The surface this nanobody covers on the PDZ domain of human tight junction protein 1 is a helix and the loops on either side of it, where acidic side chains lie among leucines, valines and a phenylalanine.

Target sequence: SMKLVKFRKGDSVGLRLAGGNDVGIFVAGVLEDSPAAKEGLEEGDQILRVNNVDFTNIIREEAVLFLLDLPKGEEVTILAQK

Starting nanobody: QVQLVESGGGVVQPGRSLRLSCAASGFTFSIYAMGWYRQAPGKQRELVASISYSGGRTNYADSVKGRFTISRDNSKNTMYLQMNSLKPEDTAVYYCARRTVDRDDVGKTFYYWGQGTQVTVSS

Co-folded model of the target and the binder:
Amino acid sequence: SMKLVKFRKGDSVGLRLAGGNDVGIFVAGVLEDSPAAKEGLEEGDQILRVNNVDFTNIIREEAVLFLLDLPKGEEVTILAQK
Amino acid sequence: QVQLVESGGGVVQPGRSLRLSCAASGFTFSIYAMGWYRQAPGKQRELVASISYSGGRTNYADSVKGRFTISRDNSKNTMYLQMNSLKPEDTAVYYCARRTVDRDDVGKTFYYWGQGTQVTVSS
């Protein structure tokens, strides 16, 4: 099943990531009480897209930098799959 | 391999304009925030302007606000710096930069730098 999650970025997006390249990007952890957690992202979810960027064929370092570099206050839309 | 190549520098009189370009290759340009930095002789390299991956958010050093405009064209893998109302204090080597992270410690960040382009503002 799929989740479409929207929130505003705080100081961080509140996610730890695993995977990359051919295996996809997965949520390895979600910061407790973060907007991502409140909107229902969970450990083990696969991130398919963030905003207009495809996360199904991205290396982990690029995914991490993309999330780090999003400006504070920017709306973040994540398509994830349980 | 990541490559950043600056162009558009030169010698100009005060009050004139220049437009710098940074041609990027070796990475997916459209997902990275980018920046322009400059370094005058005897000084530390300083941030001039930064721009988000989409171009929707920009930031400027106080010394250049209202005079410089950063932009990007993701279809051309190119970032720009429009520099208006140039002053002698703007004389520096200008570098385009992209941040990266250490593969072993994602809490550490580094920069990829271009070779730089000289801007000299002199009468």

All structures here are modelled, and every verdict on binding is a prediction drawn from them, not a measurement.

At the start, CDR1 residues I31, Y32 and A33 lie along the target's helix, meeting E62, L65 and D69. In CDR2, Y53 rests on target V53, F66 and L70, while S52 and R57 lean on target P71. CDR3 pairs R99 with target D69 and R103 with target E61. Each step mutates the nanobody and is compared with the parent, the best design up to that point.

The first step flags A33→Y/R99→Y, predicted to bind more loosely than the parent. Both original residues meet target D69, the alanine by packing and the arginine through a salt bridge that tyrosine cannot form. The variant has no reliable pose, and this step cannot divide the blame between the mutations.

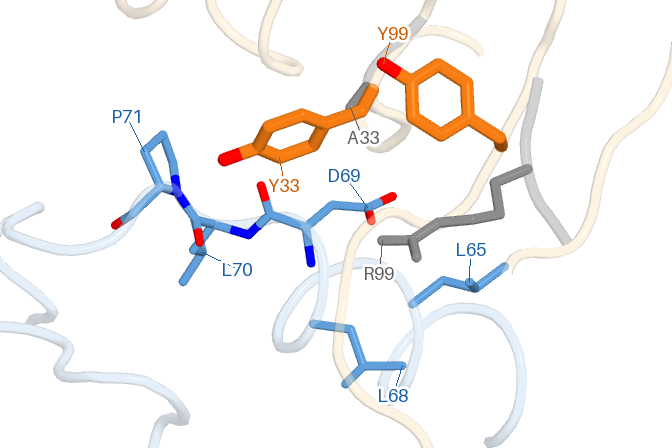
A33→Y/R99→Y on the parent's pose near target L65, D69 and P71, with old side chains gray, new ones orange and target residues blue. Each close-up shows one of several predicted models, with close polar atoms joined by dashes; the text counts only contacts that most of the models share.

Taken on its own, A33→Y is predicted to disfavor binding strongly. Alanine's methyl group sits against target D69, and an aromatic ring may not fit there, though the model is too uncertain to show it. The contacts do not explain why the double mutant suffers less.

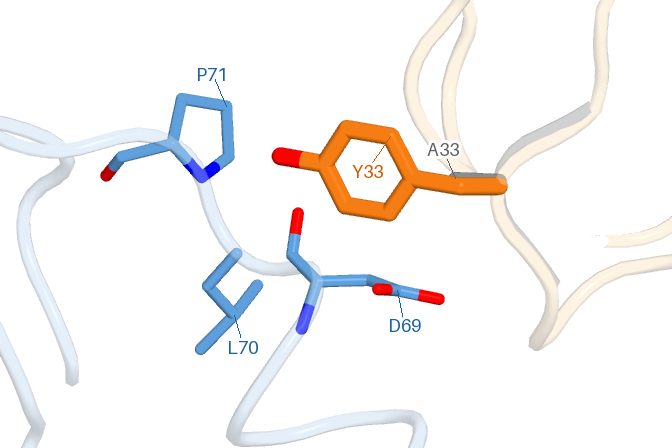
A33→Y on the parent's pose, beside target D69, L70 and P71.

If you make R103→Y, predicted binding goes down. This CDR3 arginine lies against target E61 and pairs with its charge. The tyrosine variant cannot be placed with confidence, and the missing positive charge is a plausible cause.

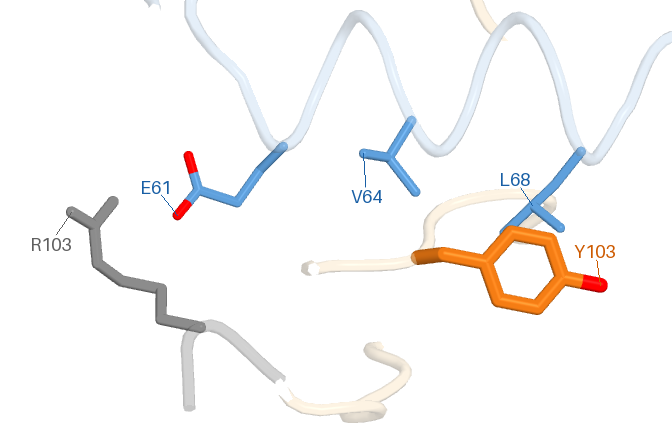
R103→Y on the parent's pose, beside target E61, V64 and L68.

When R99→E/V101→Y is introduced, the modelled complex is far weaker. No dependable pose emerges. Glutamate would face target D69 with a like charge where arginine makes a salt bridge, whereas V101 only grazes target E61, L65 and L68. Repulsion is the likelier culprit, but the mutations are not separated here.

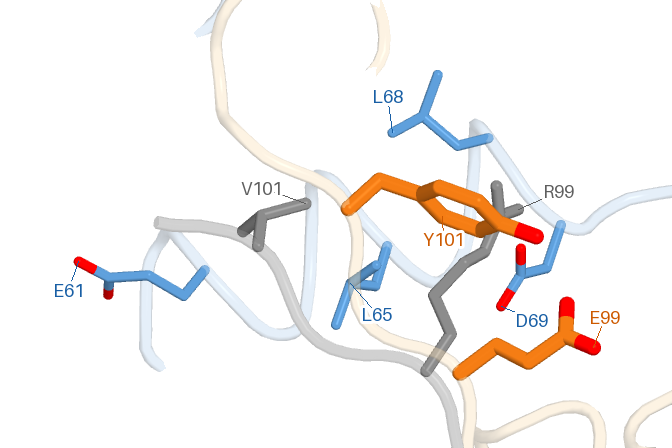
R99→E/V101→Y on the parent's pose, beside target E61, L65, L68 and D69.

Next to flag is R57→L/R98→D, expected to be far looser than the parent. Leucine cannot keep the arginine's hydrogen bond to the backbone of target K72. R98 only brushes target L65, but aspartate there brings negative charge toward an acidic helix. Either change could matter, and there is no trustworthy pose to decide between them.

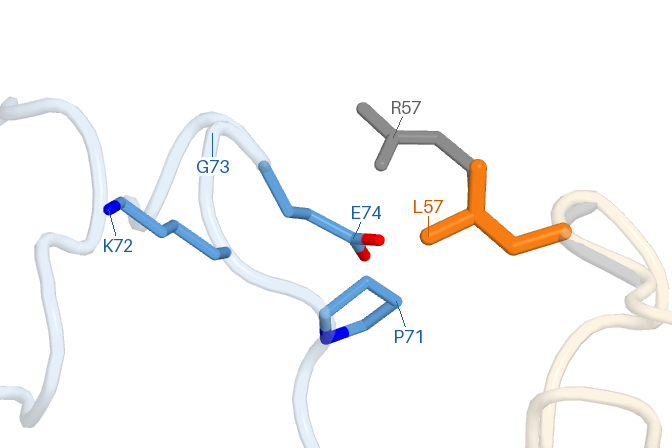
R57→L on the parent's pose, beside target P71, K72 and E74.

By itself, T100→G appears in the model to favor binding strongly, and it becomes the parent. Neither residue makes much contact: threonine skims target L65, and glycine skims L65 and E61. The differences lie elsewhere. Binder R98 gains a salt bridge to target E61 as R103 loses its own, T28 gains a hydrogen bond to target E62, and R99 settles against target L68. The hydrogen bonds from Y53 to target N51 and from R57 to target K72 drop out. Glycine's small size and backbone freedom probably let CDR3 sit differently against the helix.

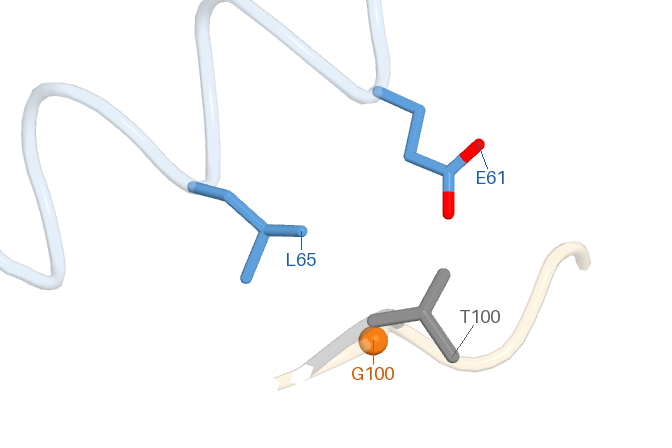
T100→G beside target E61 and L65.

Make R57→V in this background and computed binding goes up, so the valine is carried forward. In the parent, the arginine rests on target P71 and forms a salt bridge with target E74. Valine keeps only the proline contact. A compact nonpolar group seems to serve better here, perhaps because an exposed ion pair repays little of the cost of ordering a long side chain.

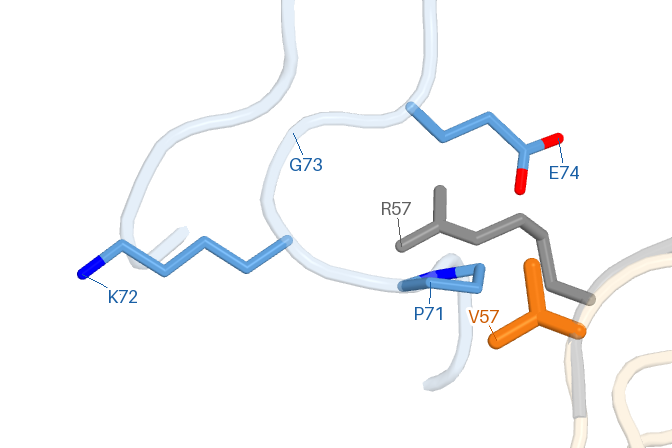
R57→V beside target P71, K72 and E74.

With G100→E introduced, the predicted complex is far weaker. Glycine lies just within reach of target E61 and L65, and the glutamate variant finds no convincing pose. Added bulk, lost flexibility and a negative charge near target E61 could all contribute.

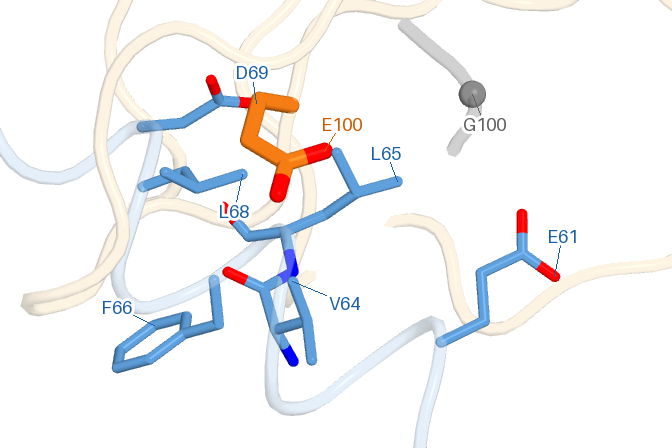
G100→E on the parent's pose, beside target E61, L65 and D69.

Y53→M is flagged as likely, by prediction, to be far looser than the parent. In the current parent, tyrosine again hydrogen-bonds to target N51 while covering target V53, F66 and L70. With methionine the nanobody adopts a different pose, in which this residue merely grazes target E61. The ring and its hydroxyl may therefore help hold CDR2 in place.

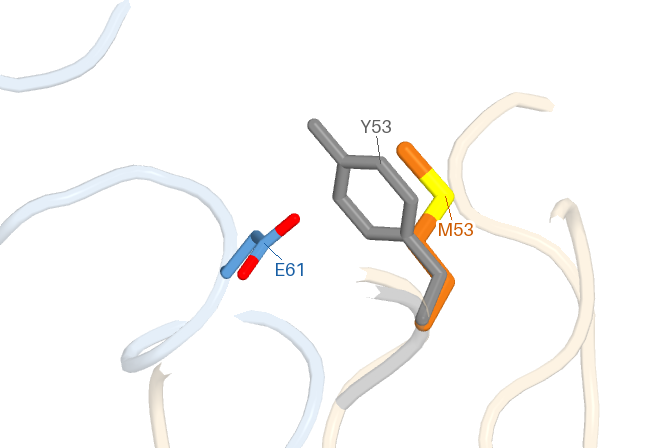
Y53→M near target E61, with the parent laid onto the variant's pose.

Taken alone, R99→Y is computed to disfavor binding strongly. It removes the charge that pairs with target D69, and the variant has no reliable placement. With position 33 untouched this time, the loss can be assigned to position 99.

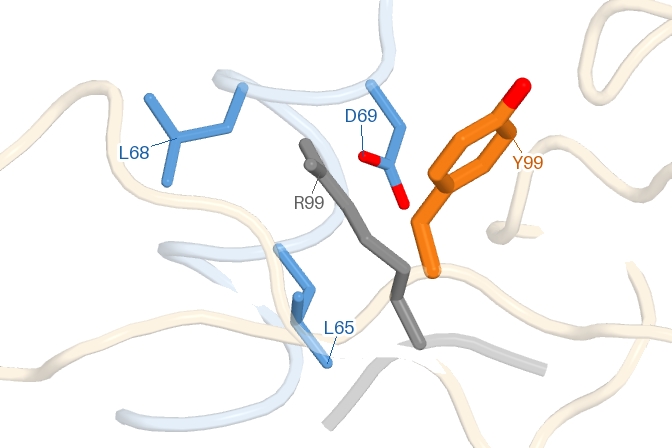
R99→Y beside target L65, L68 and D69.

If you make T28→W/A33→K, expected binding rises, and both mutations join the parent. Tryptophan trades threonine's hydrogen bond to target E62 for nonpolar contact with target V53 and I58. Lysine lies against target D69 as alanine does, with a complementary charge but no modelled salt bridge. The backbone of binder V101 also gains a hydrogen bond to target E61. The gain belongs to the pair, although accepting lysine suggests that tyrosine's trouble at position 33 involves more than length.

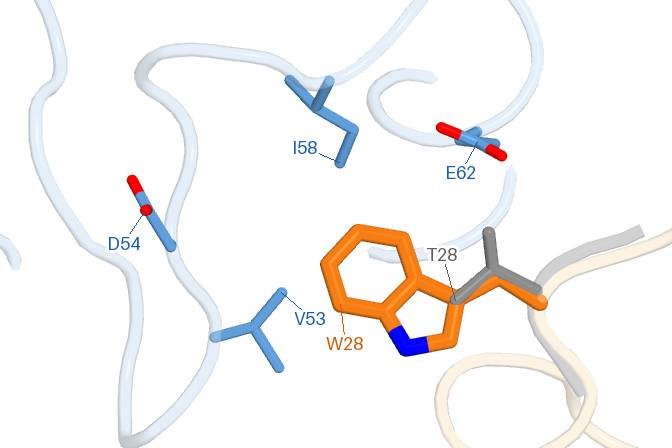
T28→W beside target V53, I58 and E62.

When V101→Y is introduced, the modelled complex is about as tight as before, and valine stays. Both residues lie against target E61 and L65. Tyrosine adds target V64 but lacks the backbone hydrogen bond to E61, changes that may cancel. This tolerance points to R99→E as the problem in the earlier pair, although the parent has since changed.

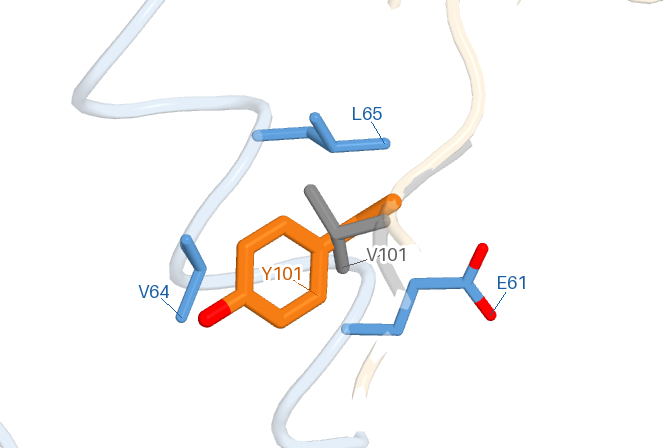
V101→Y beside target E61, V64 and L65.

The next step flags Y32→K, predicted to be looser than the parent. Tyrosine rests on target E62 and L65, while lysine keeps L65 and forms a salt bridge with E62. However, binder I31 shifts from target E62 to F66, and both the R98 salt bridge and the V101 hydrogen bond to target E61 disappear. The new ion pair apparently does not make up for the disturbance around it.

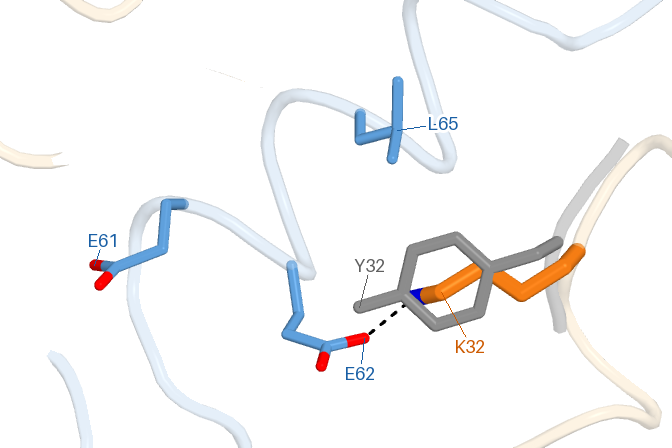
Y32→K beside target E61, E62 and L65.

Taken together, G100→V/Y112→F appears in the model to disfavor binding. Valine only brushes target L65, and phenylalanine gives up tyrosine's faint contact with target E61. Binder Y32 comes off target E62, and R98 and V101 again lose their bonds to target E61. This fits a preference for glycine at position 100, though a cost from Y112→F cannot be excluded.

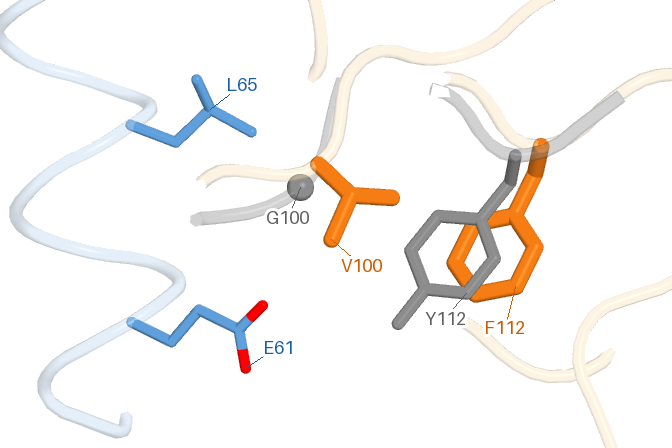
G100→V/Y112→F beside target E61 and L65.

Make Y53→S and predicted binding falls. Serine scarcely reaches target F66, and loses tyrosine's hydrogen bond to target N51 and its packing against L70. New contacts form from binder I31, Y32 and V106 to target F66, E61 and R60 respectively, but they do not seem to replace the ring.

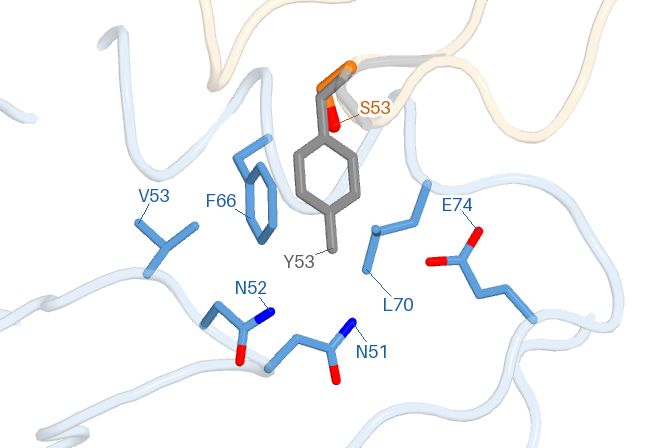
Y53→S beside target N51, F66 and L70.

Once R99→N is introduced, the computed complex is weaker. Asparagine still reaches target D69, but with a neutral hydrogen bond in place of the salt bridge, and neighboring R98 loses its pairing with target E61. Simply touching the aspartate appears insufficient.

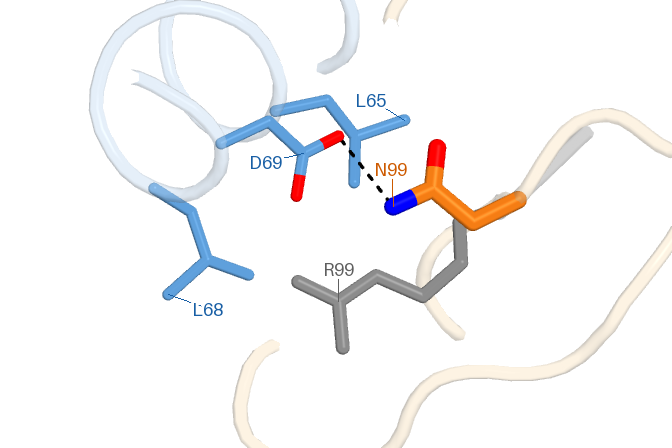
R99→N beside target L65, L68 and D69.

Also flagged is R99→T, expected to be far looser than the parent. Threonine likewise hydrogen-bonds to target D69, and the R98 salt bridge is again lost. In addition, Y32 leaves target E62 and V101 loses its bond to target E61, although Y53 gains contact with target V53. The wider disruption, perhaps from branching close to the backbone, may explain why it fares worse than asparagine.

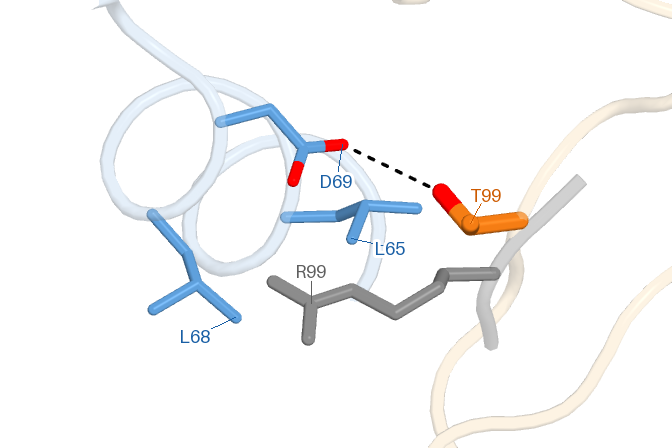
R99→T beside target L65, L68 and D69.

On its own, Y53→L is predicted to disfavor binding strongly. Leucine keeps tyrosine's contact with target F66 but not those with N51 or L70. Binder S52 also lifts off target P71, while Y32 gains a hydrogen bond to target E61. Hydrophobicity alone seems a poor substitute for a flat ring with a polar tip.

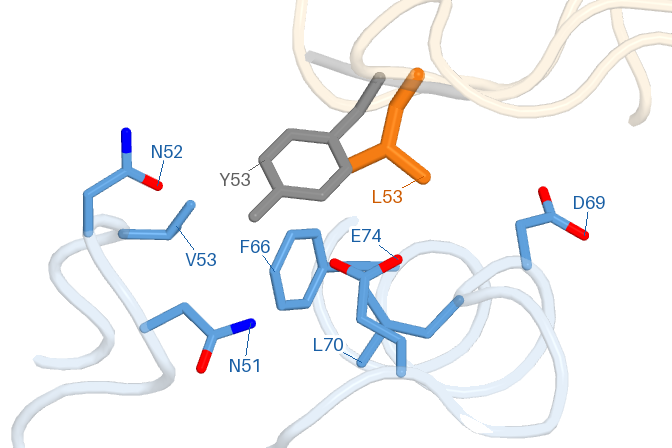
Y53→L beside target N51, F66 and L70.

If you make V106→I, modelled binding stays about level, and the parent is kept. This CDR3 valine sits against target V64, whereas isoleucine only skims target R60. The V64 contact therefore probably contributes little.

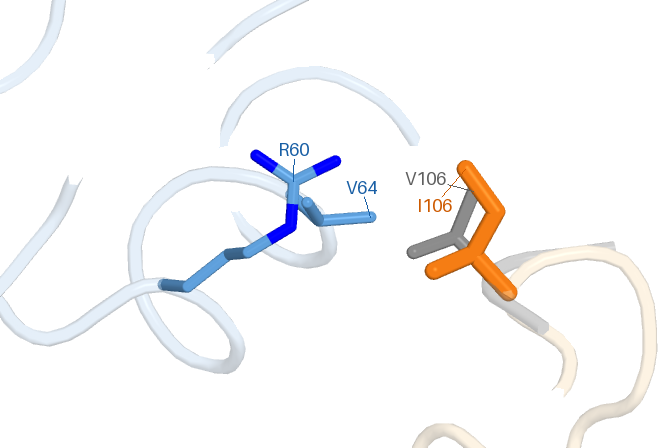
V106→I beside target R60 and V64.

The best design in the series carries T28→W/A33→K/R57→V/T100→G. It has a confidently modelled interface and is predicted to bind far better than the start.

Final nanobody: QVQLVESGGGVVQPGRSLRLSCAASGFWFSIYKMGWYRQAPGKQRELVASISYSGGVTNYADSVKGRFTISRDNSKNTMYLQMNSLKPEDTAVYYCARRGVDRDDVGKTFYYWGQGTQVTVSS

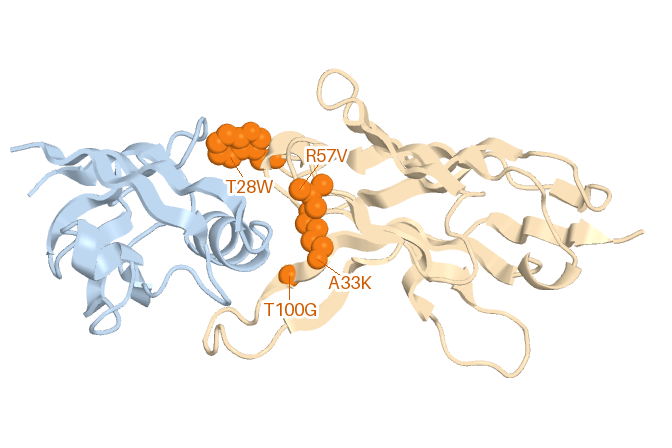
The final complex, with the target pale blue, the nanobody pale orange and the side chains that differ from the start as orange spheres.

The predictions favor a binder that meets the acidic helix with well-placed positive charge: R99 against target D69, where every replacement tried does worse, and R98 against target E61. They favor glycine at position 100, which seems to let those neighbors settle. They also favor tyrosine at position 53, to cover target F66 and L70 while bonding to N51, and tyrosine over lysine at position 32, across target E62 and L65. At the edges, the preferred design puts a compact valine at position 57 on target P71 and a tryptophan at position 28 on target V53 and I58, the latter supported only together with K33.

Positions 101 and 106 tolerate the larger side chains tried, without predicted gain. The models argue against acidic residues at positions 98 to 100 (position 99 and position 98 being tested that way only in pairs), tyrosine at 33, neutral replacements for R99, and small or aliphatic replacements for Y53. They also caution against adding a salt bridge at the expense of the bonds already made to target E61.